The target is a type II toxin-antitoxin system toxin of the RelE/ParE family.

Target sequence: MHKQIIWAPKAELEYLSTLDFWIEHNKSSTYSQKIITEVEAAEKRIIQFPFSNPVVYQTSQKEIRRVIILYNFSLFYEIFPDRIEIVFFFDNRDNPEKLIF

Starting minibinder sequence: SLLAKLSKSLKKYSRKQAKYIVRLYKILEQGGEEAEEEIEEVEEEVEEEDFTDEERAALREAIREARRELRRRRQ

The two are predicted to dock like this:
């Protein structure tokens, strides 16, 4: 049922911006490659076990779950019948007020 | 610098394309004897992936630039 992951445009933009930042900051692609590898691994685990990660935001109509990557980043996702949507990619050290579900 | 040669921003690529761009950066940064073979592996993977024609063309351009940069470093 949940065969694919779709990234919200805001999440994809934040992810790519994060890769850019670490390449420029470190003058090396090594950490950004590690982020890519760990995000891909997390996506596979989310597809296999979509309900295994903690719910961090819930209303009667919406349930958002979170997986932590490399201690410093979070993927926030929502489960639908036909897909899983990554709704945020977030640096855990950034302002949490930016998380608007 | 490498970033200036291959693009100033990953944001112009899709998420799937960006993984190959970053892999090309890493190959060039390492510069080992296997770099040409590693670029060939990237090229083969890009041709097998489900990209649009436009996405694939942008990656082919990046691969060509990576080969050009590799040759410059070896002179």
């Amino acid at each position: 049922m949940h065969k694919q992951i779709i990234w919200a445009p805001k999440a994809e933009l934040e992810y790519l911006s994060t890769l850019d930042f670490w390449i420029e900051h470190n003058k090396s692609s090594t950490y950004s490659q590690k982020i890519i590898t760990e995000v891909e691994a997390a996506e596979k685990r989310i597809i296999q076990f979509p309900f295994s990660n903690p719910v961090v935001y819930q209303t009667s109509q919406k349930e958002i779950r979170r997986v932590i990557i490399l201690y410093n980043f979070s993927l926030f996702y929502e489960i639908f019948p036909d897909r899983i949507e990554i709704v945020f990619f977030f640096d855990n050290r950034d302002n949490p007020e930016k998380l608007i579900f | 610098s490498l970033l200036a040669k291959l693009s100033k921003s990953l944001k112009k690529y899709s998420r799937k394309q960006a993984k190959y761009i970053v892999r090309l950066y890493k190959i060039l940064e390492q510069g080992g004897e296997e770099a040409e073979e590693e670029i060939e592996e990237v090229e083969e993977e890009v041709e097998e992936e489900d990209f649009t024609d436009e996405e694939r063309a942008a990656l082919r351009e990046a691969i060509r630039e990576a080969r050009r940069e590799l040759r410059r470093r070896r002179q």

All structures and binding outcomes described here are predictions, with no experimental measurements behind them.

## Candidate 1: Glu29Leu

In the binder's second helix, Glu29 rests against target Ser28 and Ser29 and hydrogen-bonds to the latter. The Glu29Leu variant is predicted to be a far weaker binder than the starting design. No reliable binding pose emerges, probably because a leucine side chain cannot supply those hydrogen bonds.

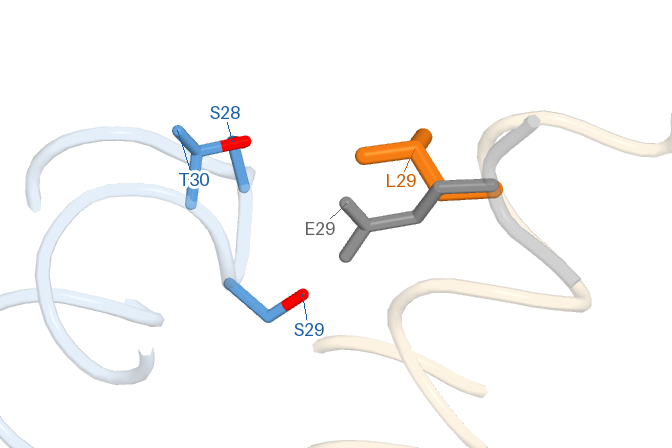
Glu29Leu is overlaid on the earlier pose, with the old side chain gray, the new one orange, and target Ser28, Ser29 and Thr30 blue. Here and below, any dashes link polar atoms that lie close in one sampled model; only those that persist from model to model count as bonds in the text.

## Candidate 2: Lys11Thr

The binder's loop residue Lys11 lies against target Leu13, Leu16 and Ser17. With Lys11Thr, predicted binding goes up, and this candidate becomes the current lead. Threonine keeps the same partners, while binder Lys26 loses contact with target Gln33. A short, branched side chain may suit this partly nonpolar patch, though the contacts do not explain the gain.

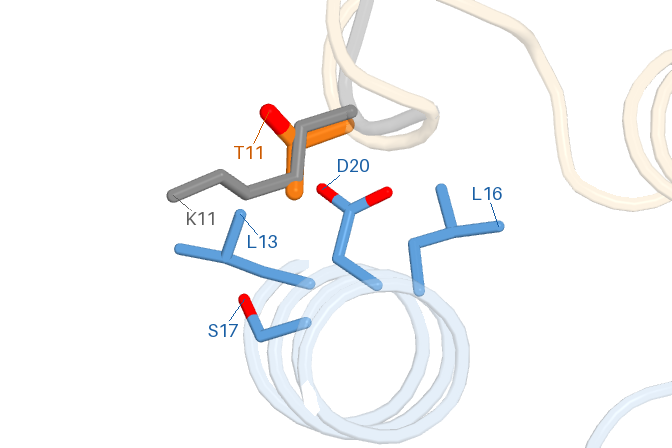
Lys11Thr is shown with target Leu13, Leu16, Ser17 and Asp20.

## Candidate 3: Ser14Thr

Ser14, in the same binder loop, only grazes target Glu12 and Leu16. With Ser14Thr, the binder likely ranks alongside the current lead, and the swap is not kept. Threonine is equally peripheral, which may explain the tolerance, although binder Lys19 gains packing against target Glu40.

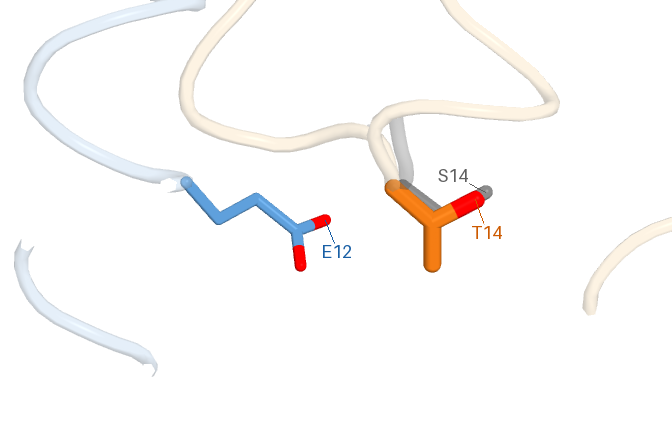
Ser14Thr appears beside target Glu12.

## Candidate 4: Ser9His/Ser14Met

Binder Ser9 hydrogen-bonds to target Asp20, while Ser14 skims target Glu12 and Leu16. Should Ser9His/Ser14Met be made, recognition of the target is expected to deteriorate sharply. The binder cannot be placed with confidence. The loop may accommodate the larger side chains poorly, but their effects are not separated here.

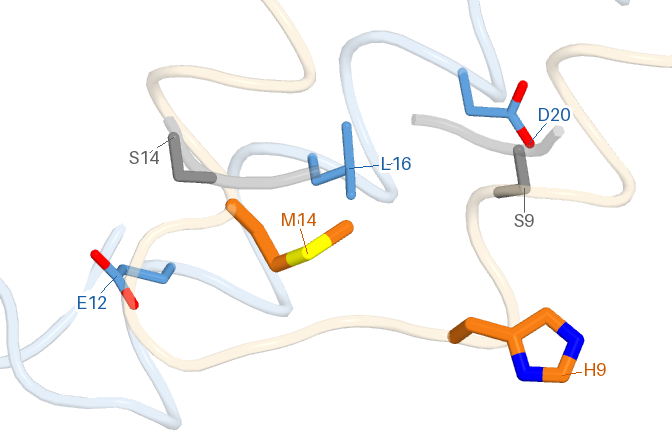
Ser9His/Ser14Met is shown with target Glu12, Leu16 and Asp20.

## Candidate 5: Arg15Glu/Val22Ile/Glu29Met

Along the binder's second helix, Arg15 contacts target Trp7, Glu12 and Tyr15 and forms a salt bridge with Glu43. Binder Val22 meets target Gln33 and Ile36, and Glu29 engages the target's serine pair. The Arg15Glu/Val22Ile/Glu29Met variant is modelled as a much weaker binder than the current lead.

Its pose is uncertain. Placing a negative charge near two target glutamates and removing the hydrogen bonds at position 29 are both plausible causes.

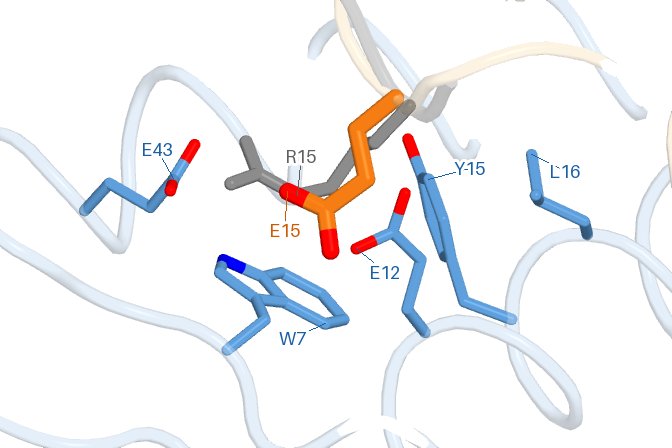
Arg15Glu is overlaid on the earlier pose near target Trp7, Glu12, Tyr15 and Glu43.

## Candidate 6: Tyr13Phe/Ser14Thr/Glu29Gln

Binder Tyr13 and Ser14 lightly brush target Glu12 and Leu16, whereas Glu29 hydrogen-bonds to target Ser29. With Tyr13Phe/Ser14Thr/Glu29Gln, computed binding falls steeply, leaving no dependable pose. Glutamine can still form hydrogen bonds, so the lost carboxylate may matter, although the loop swaps could contribute.

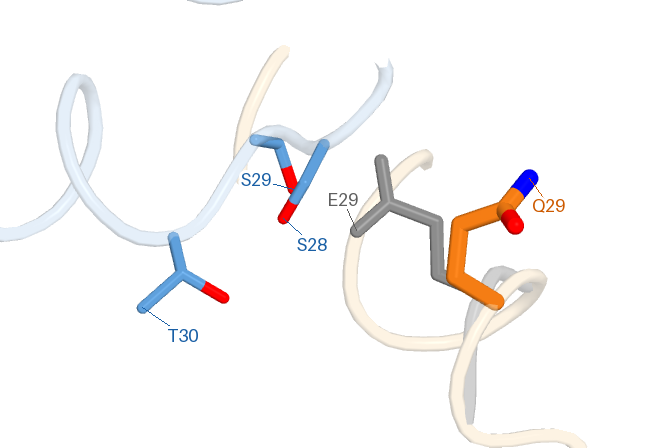
Glu29Gln is superimposed on the earlier pose beside target Ser28, Ser29 and Thr30.

## Candidate 7: Leu10Lys

Leu10, in the binder's loop, sits against target Leu19 and Asp20 and makes a backbone hydrogen bond to Asp20. With Leu10Lys, the binder is predicted to rank far below the current lead.

Lysine makes no lasting contact. Binder Ser9 also loses its bond to target Asp20, and Thr11 leaves target Leu13 and Leu16, suggesting that the nonpolar leucine helps seat the surrounding loop.

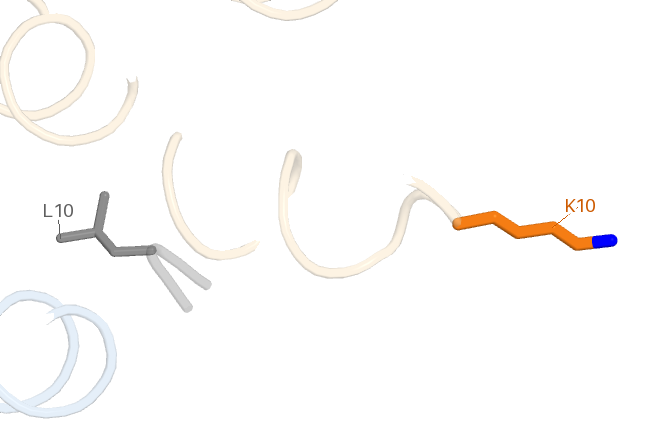
Leu10Lys is shown with the old binder laid onto the new pose.

## Candidate 8: Leu10Arg/Ser14Gln

Binder Leu10 contacts target Leu19 and Asp20, while Ser14 lies at the margin by target Glu12 and Leu16. Should Leu10Arg/Ser14Gln be made, recognition is predicted to deteriorate severely. No convincing complex results. Arginine, like lysine, probably suits the leucine's site poorly despite the nearby aspartate, though its effect is not isolated.

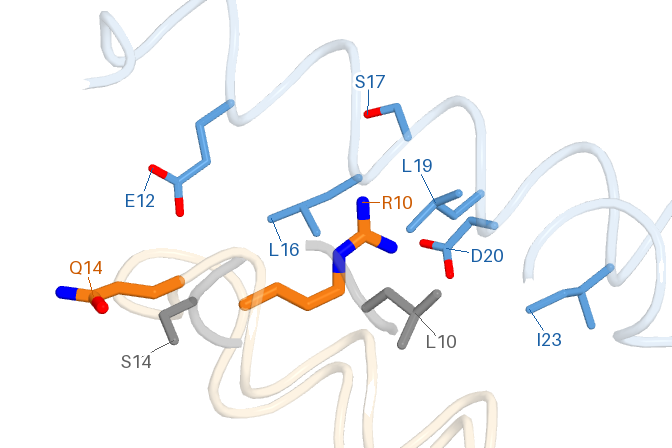
Leu10Arg/Ser14Gln is overlaid on the earlier pose near target Glu12, Leu16, Leu19 and Asp20.

## Candidate 9: Leu3Phe/Leu10Met/Ser14Arg

Leu3, in the binder's first helix, touches target Ile23; Leu10 meets target Leu19 and Asp20, and Ser14 is peripheral. The Leu3Phe/Leu10Met/Ser14Arg variant is predicted to bind far more weakly than the current lead.

Phe3 retains target Ile23, Met10 adds target Leu16, and Arg14 forms a salt bridge with target Glu12, while binder Lys26 loses its backbone hydrogen bond to target Ser29. These contacts do not readily explain so large a decline.

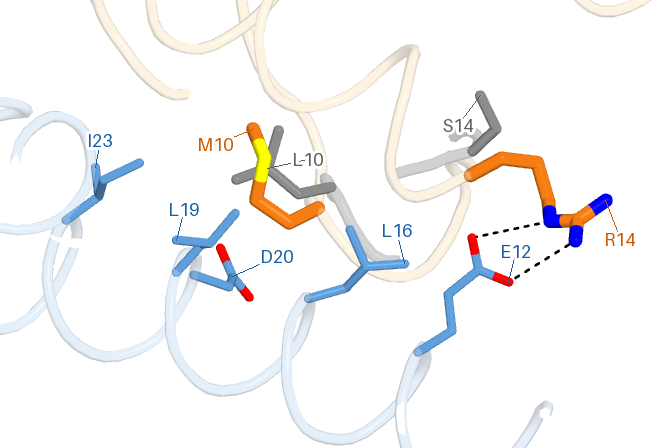
Leu10Met/Ser14Arg appears with target Glu12, Leu16, Leu19, Asp20 and Ile23.

## Candidate 10: Leu10His/Ser14Tyr

Leu10His/Ser14Tyr replaces the binder leucine lying against target Leu19 and Asp20, and the serine near target Glu12 and Leu16. Predicted binding drops greatly, and the binder's placement is unresolved. A polar ring may substitute poorly for leucine, although the tyrosine could share responsibility.

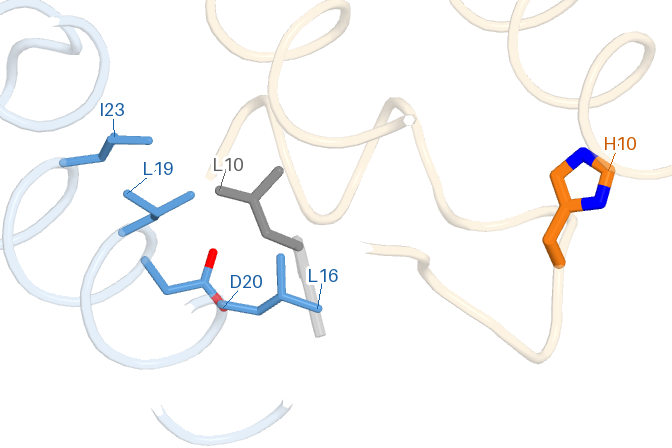
Leu10His is superimposed on the earlier pose with target Leu16, Leu19, Asp20 and Ile23.

## Candidate 11: Ser9Pro/Tyr25Met

Binder Ser9 hydrogen-bonds to target Asp20, and Tyr25, in the second helix, leans on target Ile23. With Ser9Pro/Tyr25Met, the binder is predicted to rank above the current lead, and both swaps are carried forward.

Pro9 scarcely reaches target Asp20, but Thr11 gains a backbone hydrogen bond to it. Met25 contacts target Ile23 and Ser29, and Glu29 adds a hydrogen bond to target Ser28. Proline may stiffen the loop, and flexible methionine may let the helix settle, but neither can be credited alone.

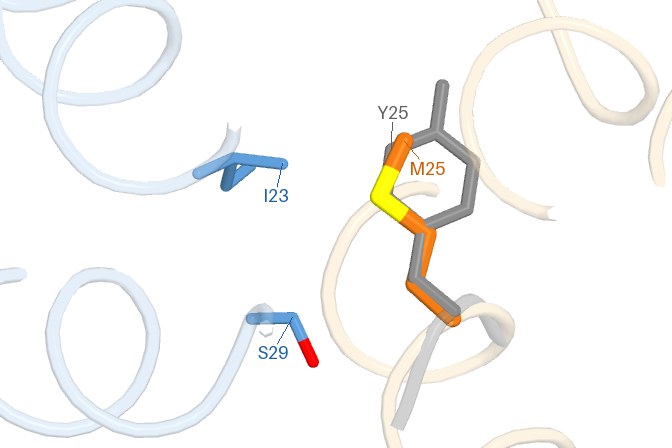
Tyr25Met is shown beside target Ile23 and Ser29.

## Candidate 12: Glu29Asn

Binder Glu29 now hydrogen-bonds to both Ser28 and Ser29 of the target. Should Glu29Asn be made, recognition is expected to worsen drastically. Asparagine holds no steady contact with the target, suggesting that polarity is insufficient without glutamate's reach or charge.

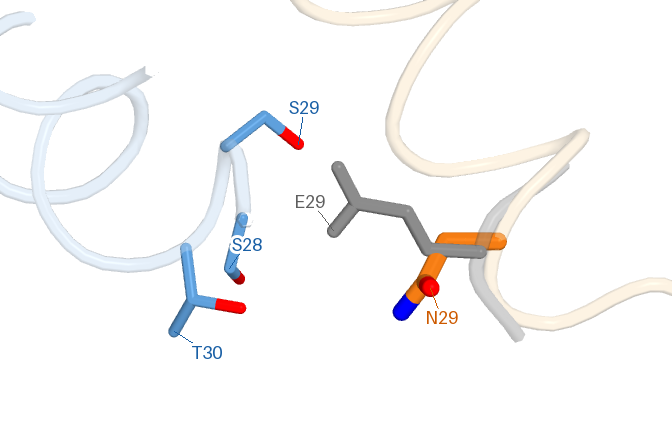
Glu29Asn appears with target Ser28, Ser29 and Thr30.

## Candidate 13: Glu61Gln

Glu61, in the binder's fourth helix, has no consistent target partner. The Glu61Gln variant is about the same as the current lead in predicted binding, and is set aside. Glutamine also stays off the interface, presumably making the lost charge unimportant.

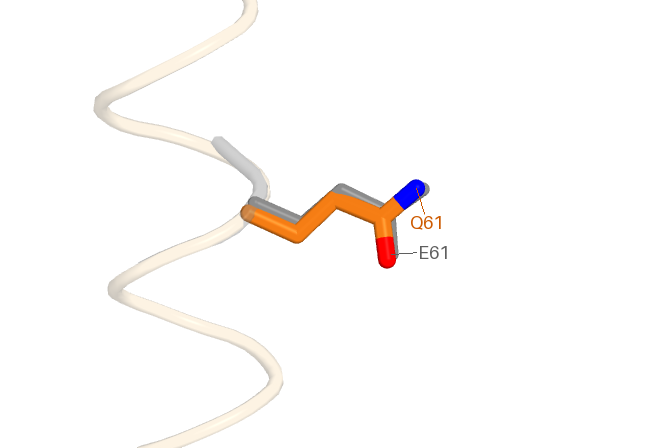
Glu61Gln is shown on the binder.

## Candidate 14: Glu34Ala

Glu34 occupies a binder loop without sustained target contact. With Glu34Ala, computed binding essentially stays put, and the current lead stands. Alanine finds no partner either, which probably explains the tolerance.

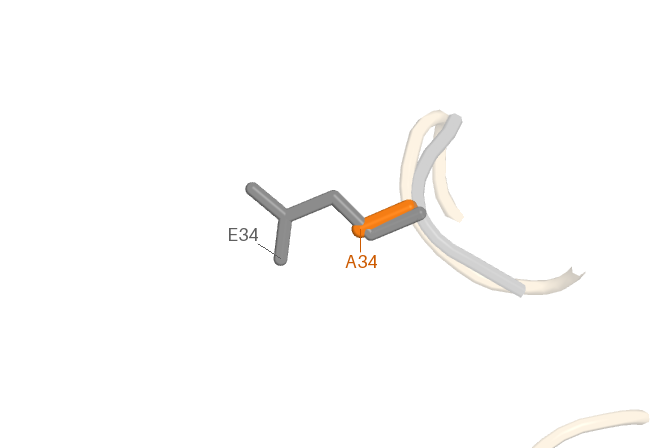
Glu34Ala is seen in close-up.

## Candidate 15: Leu10Phe/Tyr13Phe

Binder Leu10 rests on target Leu19 and Asp20, and Tyr13 just brushes target Leu16. With Leu10Phe/Tyr13Phe, the binder is expected to rank below the current lead.

Phe10 additionally reaches target Leu16 and Ile23, while Phe13 remains marginal. Binder Arg15 gains a salt bridge with target Glu12, and Lys19 gains packing against target Glu40. However, Thr11 loses its backbone bond to target Asp20, and Met25 leaves target Ser29. The larger ring at position 10 may displace the loop, though neither swap is tested alone.

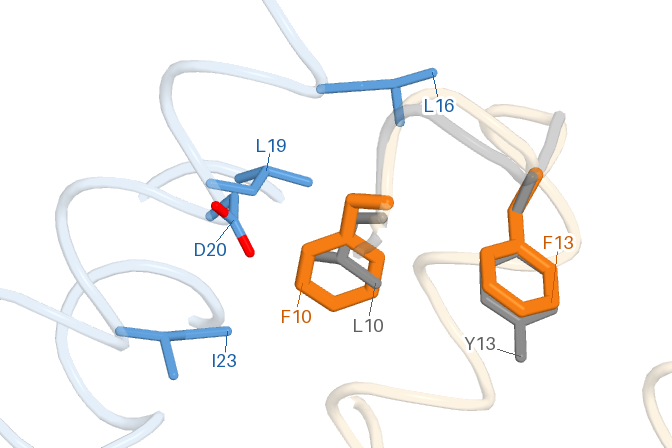
Leu10Phe/Tyr13Phe is shown with target Leu16, Leu19, Asp20 and Ile23.

## Candidate 16: Lys8Met/Lys26Leu/Glu61Gln

Lys26, in the binder's second helix, contacts target Gln33 and makes a backbone hydrogen bond to target Ser29; binder Lys8 and Glu61 lack stable partners. Should Lys8Met/Lys26Leu/Glu61Gln be made, recognition is predicted to improve, and this candidate becomes the current lead.

Leu26 lies against target Ser29 and Gln33 without that hydrogen bond, Met25 loses target Ser29, and Met8 and Gln61 remain off the interface. Leucine's packing is a plausible cause, since Glu61Gln alone is neutral, but an indirect effect of Met8 remains possible.

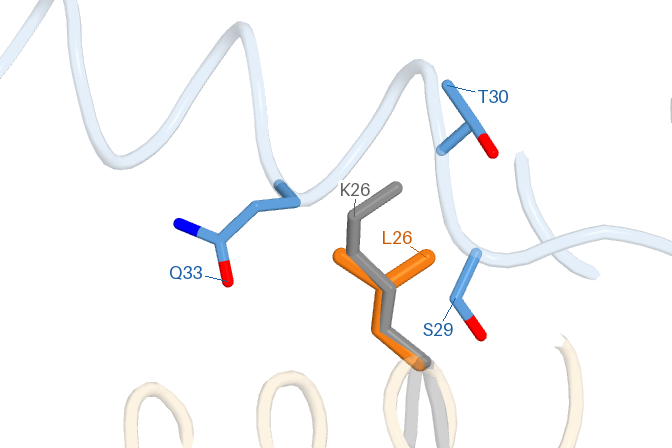
Lys26Leu appears beside target Ser29, Thr30 and Gln33.

## Candidate 17: Pro9His

Binder Pro9 makes only glancing contact with target Asp20. The Pro9His variant is predicted to be a far weaker binder than the current lead. As with the earlier histidine here, no trustworthy pose emerges. This loop position may need a compact residue such as serine or proline.

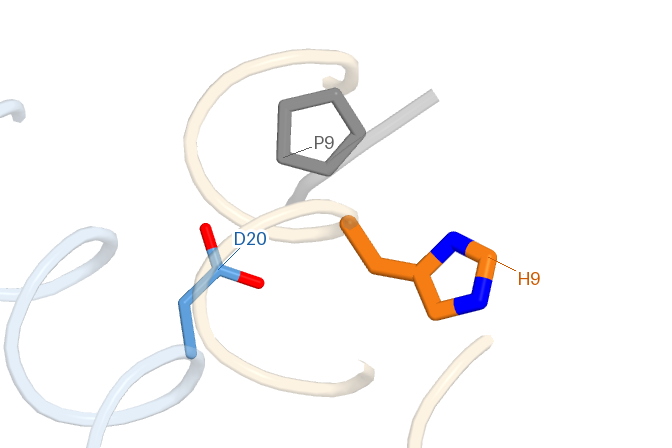
Pro9His is overlaid on the earlier pose beside target Asp20.

## The resulting design

Candidate 16 is the best overall. It carries Lys8Met/Ser9Pro/Lys11Thr/Tyr25Met/Lys26Leu/Glu61Gln, has a confidently modelled interface, and is predicted to bind far better than the starting design.

Final sequence: SLLAKLSMPLTKYSRKQAKYIVRLMLILEQGGEEAEEEIEEVEEEVEEEDFTDEERAALRQAIREARRELRRRRQ

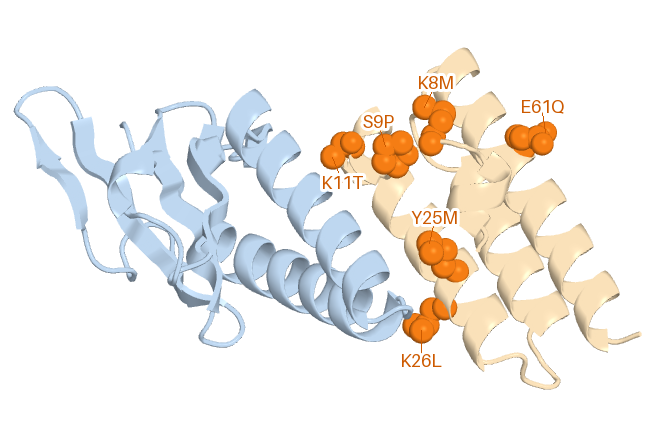
The final complex shows the target in pale blue and the binder in pale orange, with side chains changed from the start as orange spheres.

The predictions favor a binder whose loop and second helix share the interface. In the loop, they favor leucine at position 10 against target Leu19 and Asp20, and threonine at 11 against target Leu13, Leu16 and Ser17, both with backbone hydrogen bonds to Asp20. In the helix, they favor glutamate at 29 for target Ser28 and Ser29. Proline at 9 and the nonpolar Met25 and Leu26 also fare well, though only tested in combinations.

Binder Arg15 and Lys19 pair with target Glu43 and Glu40, respectively, and Val22 covers target Gln33 and Ile36, but none is varied alone. The swaps to avoid are replacements of binder Leu10 or Glu29, histidine at 9 and, more tentatively, charge reversal at 15. Additional contacts do not by themselves bring stronger predicted binding.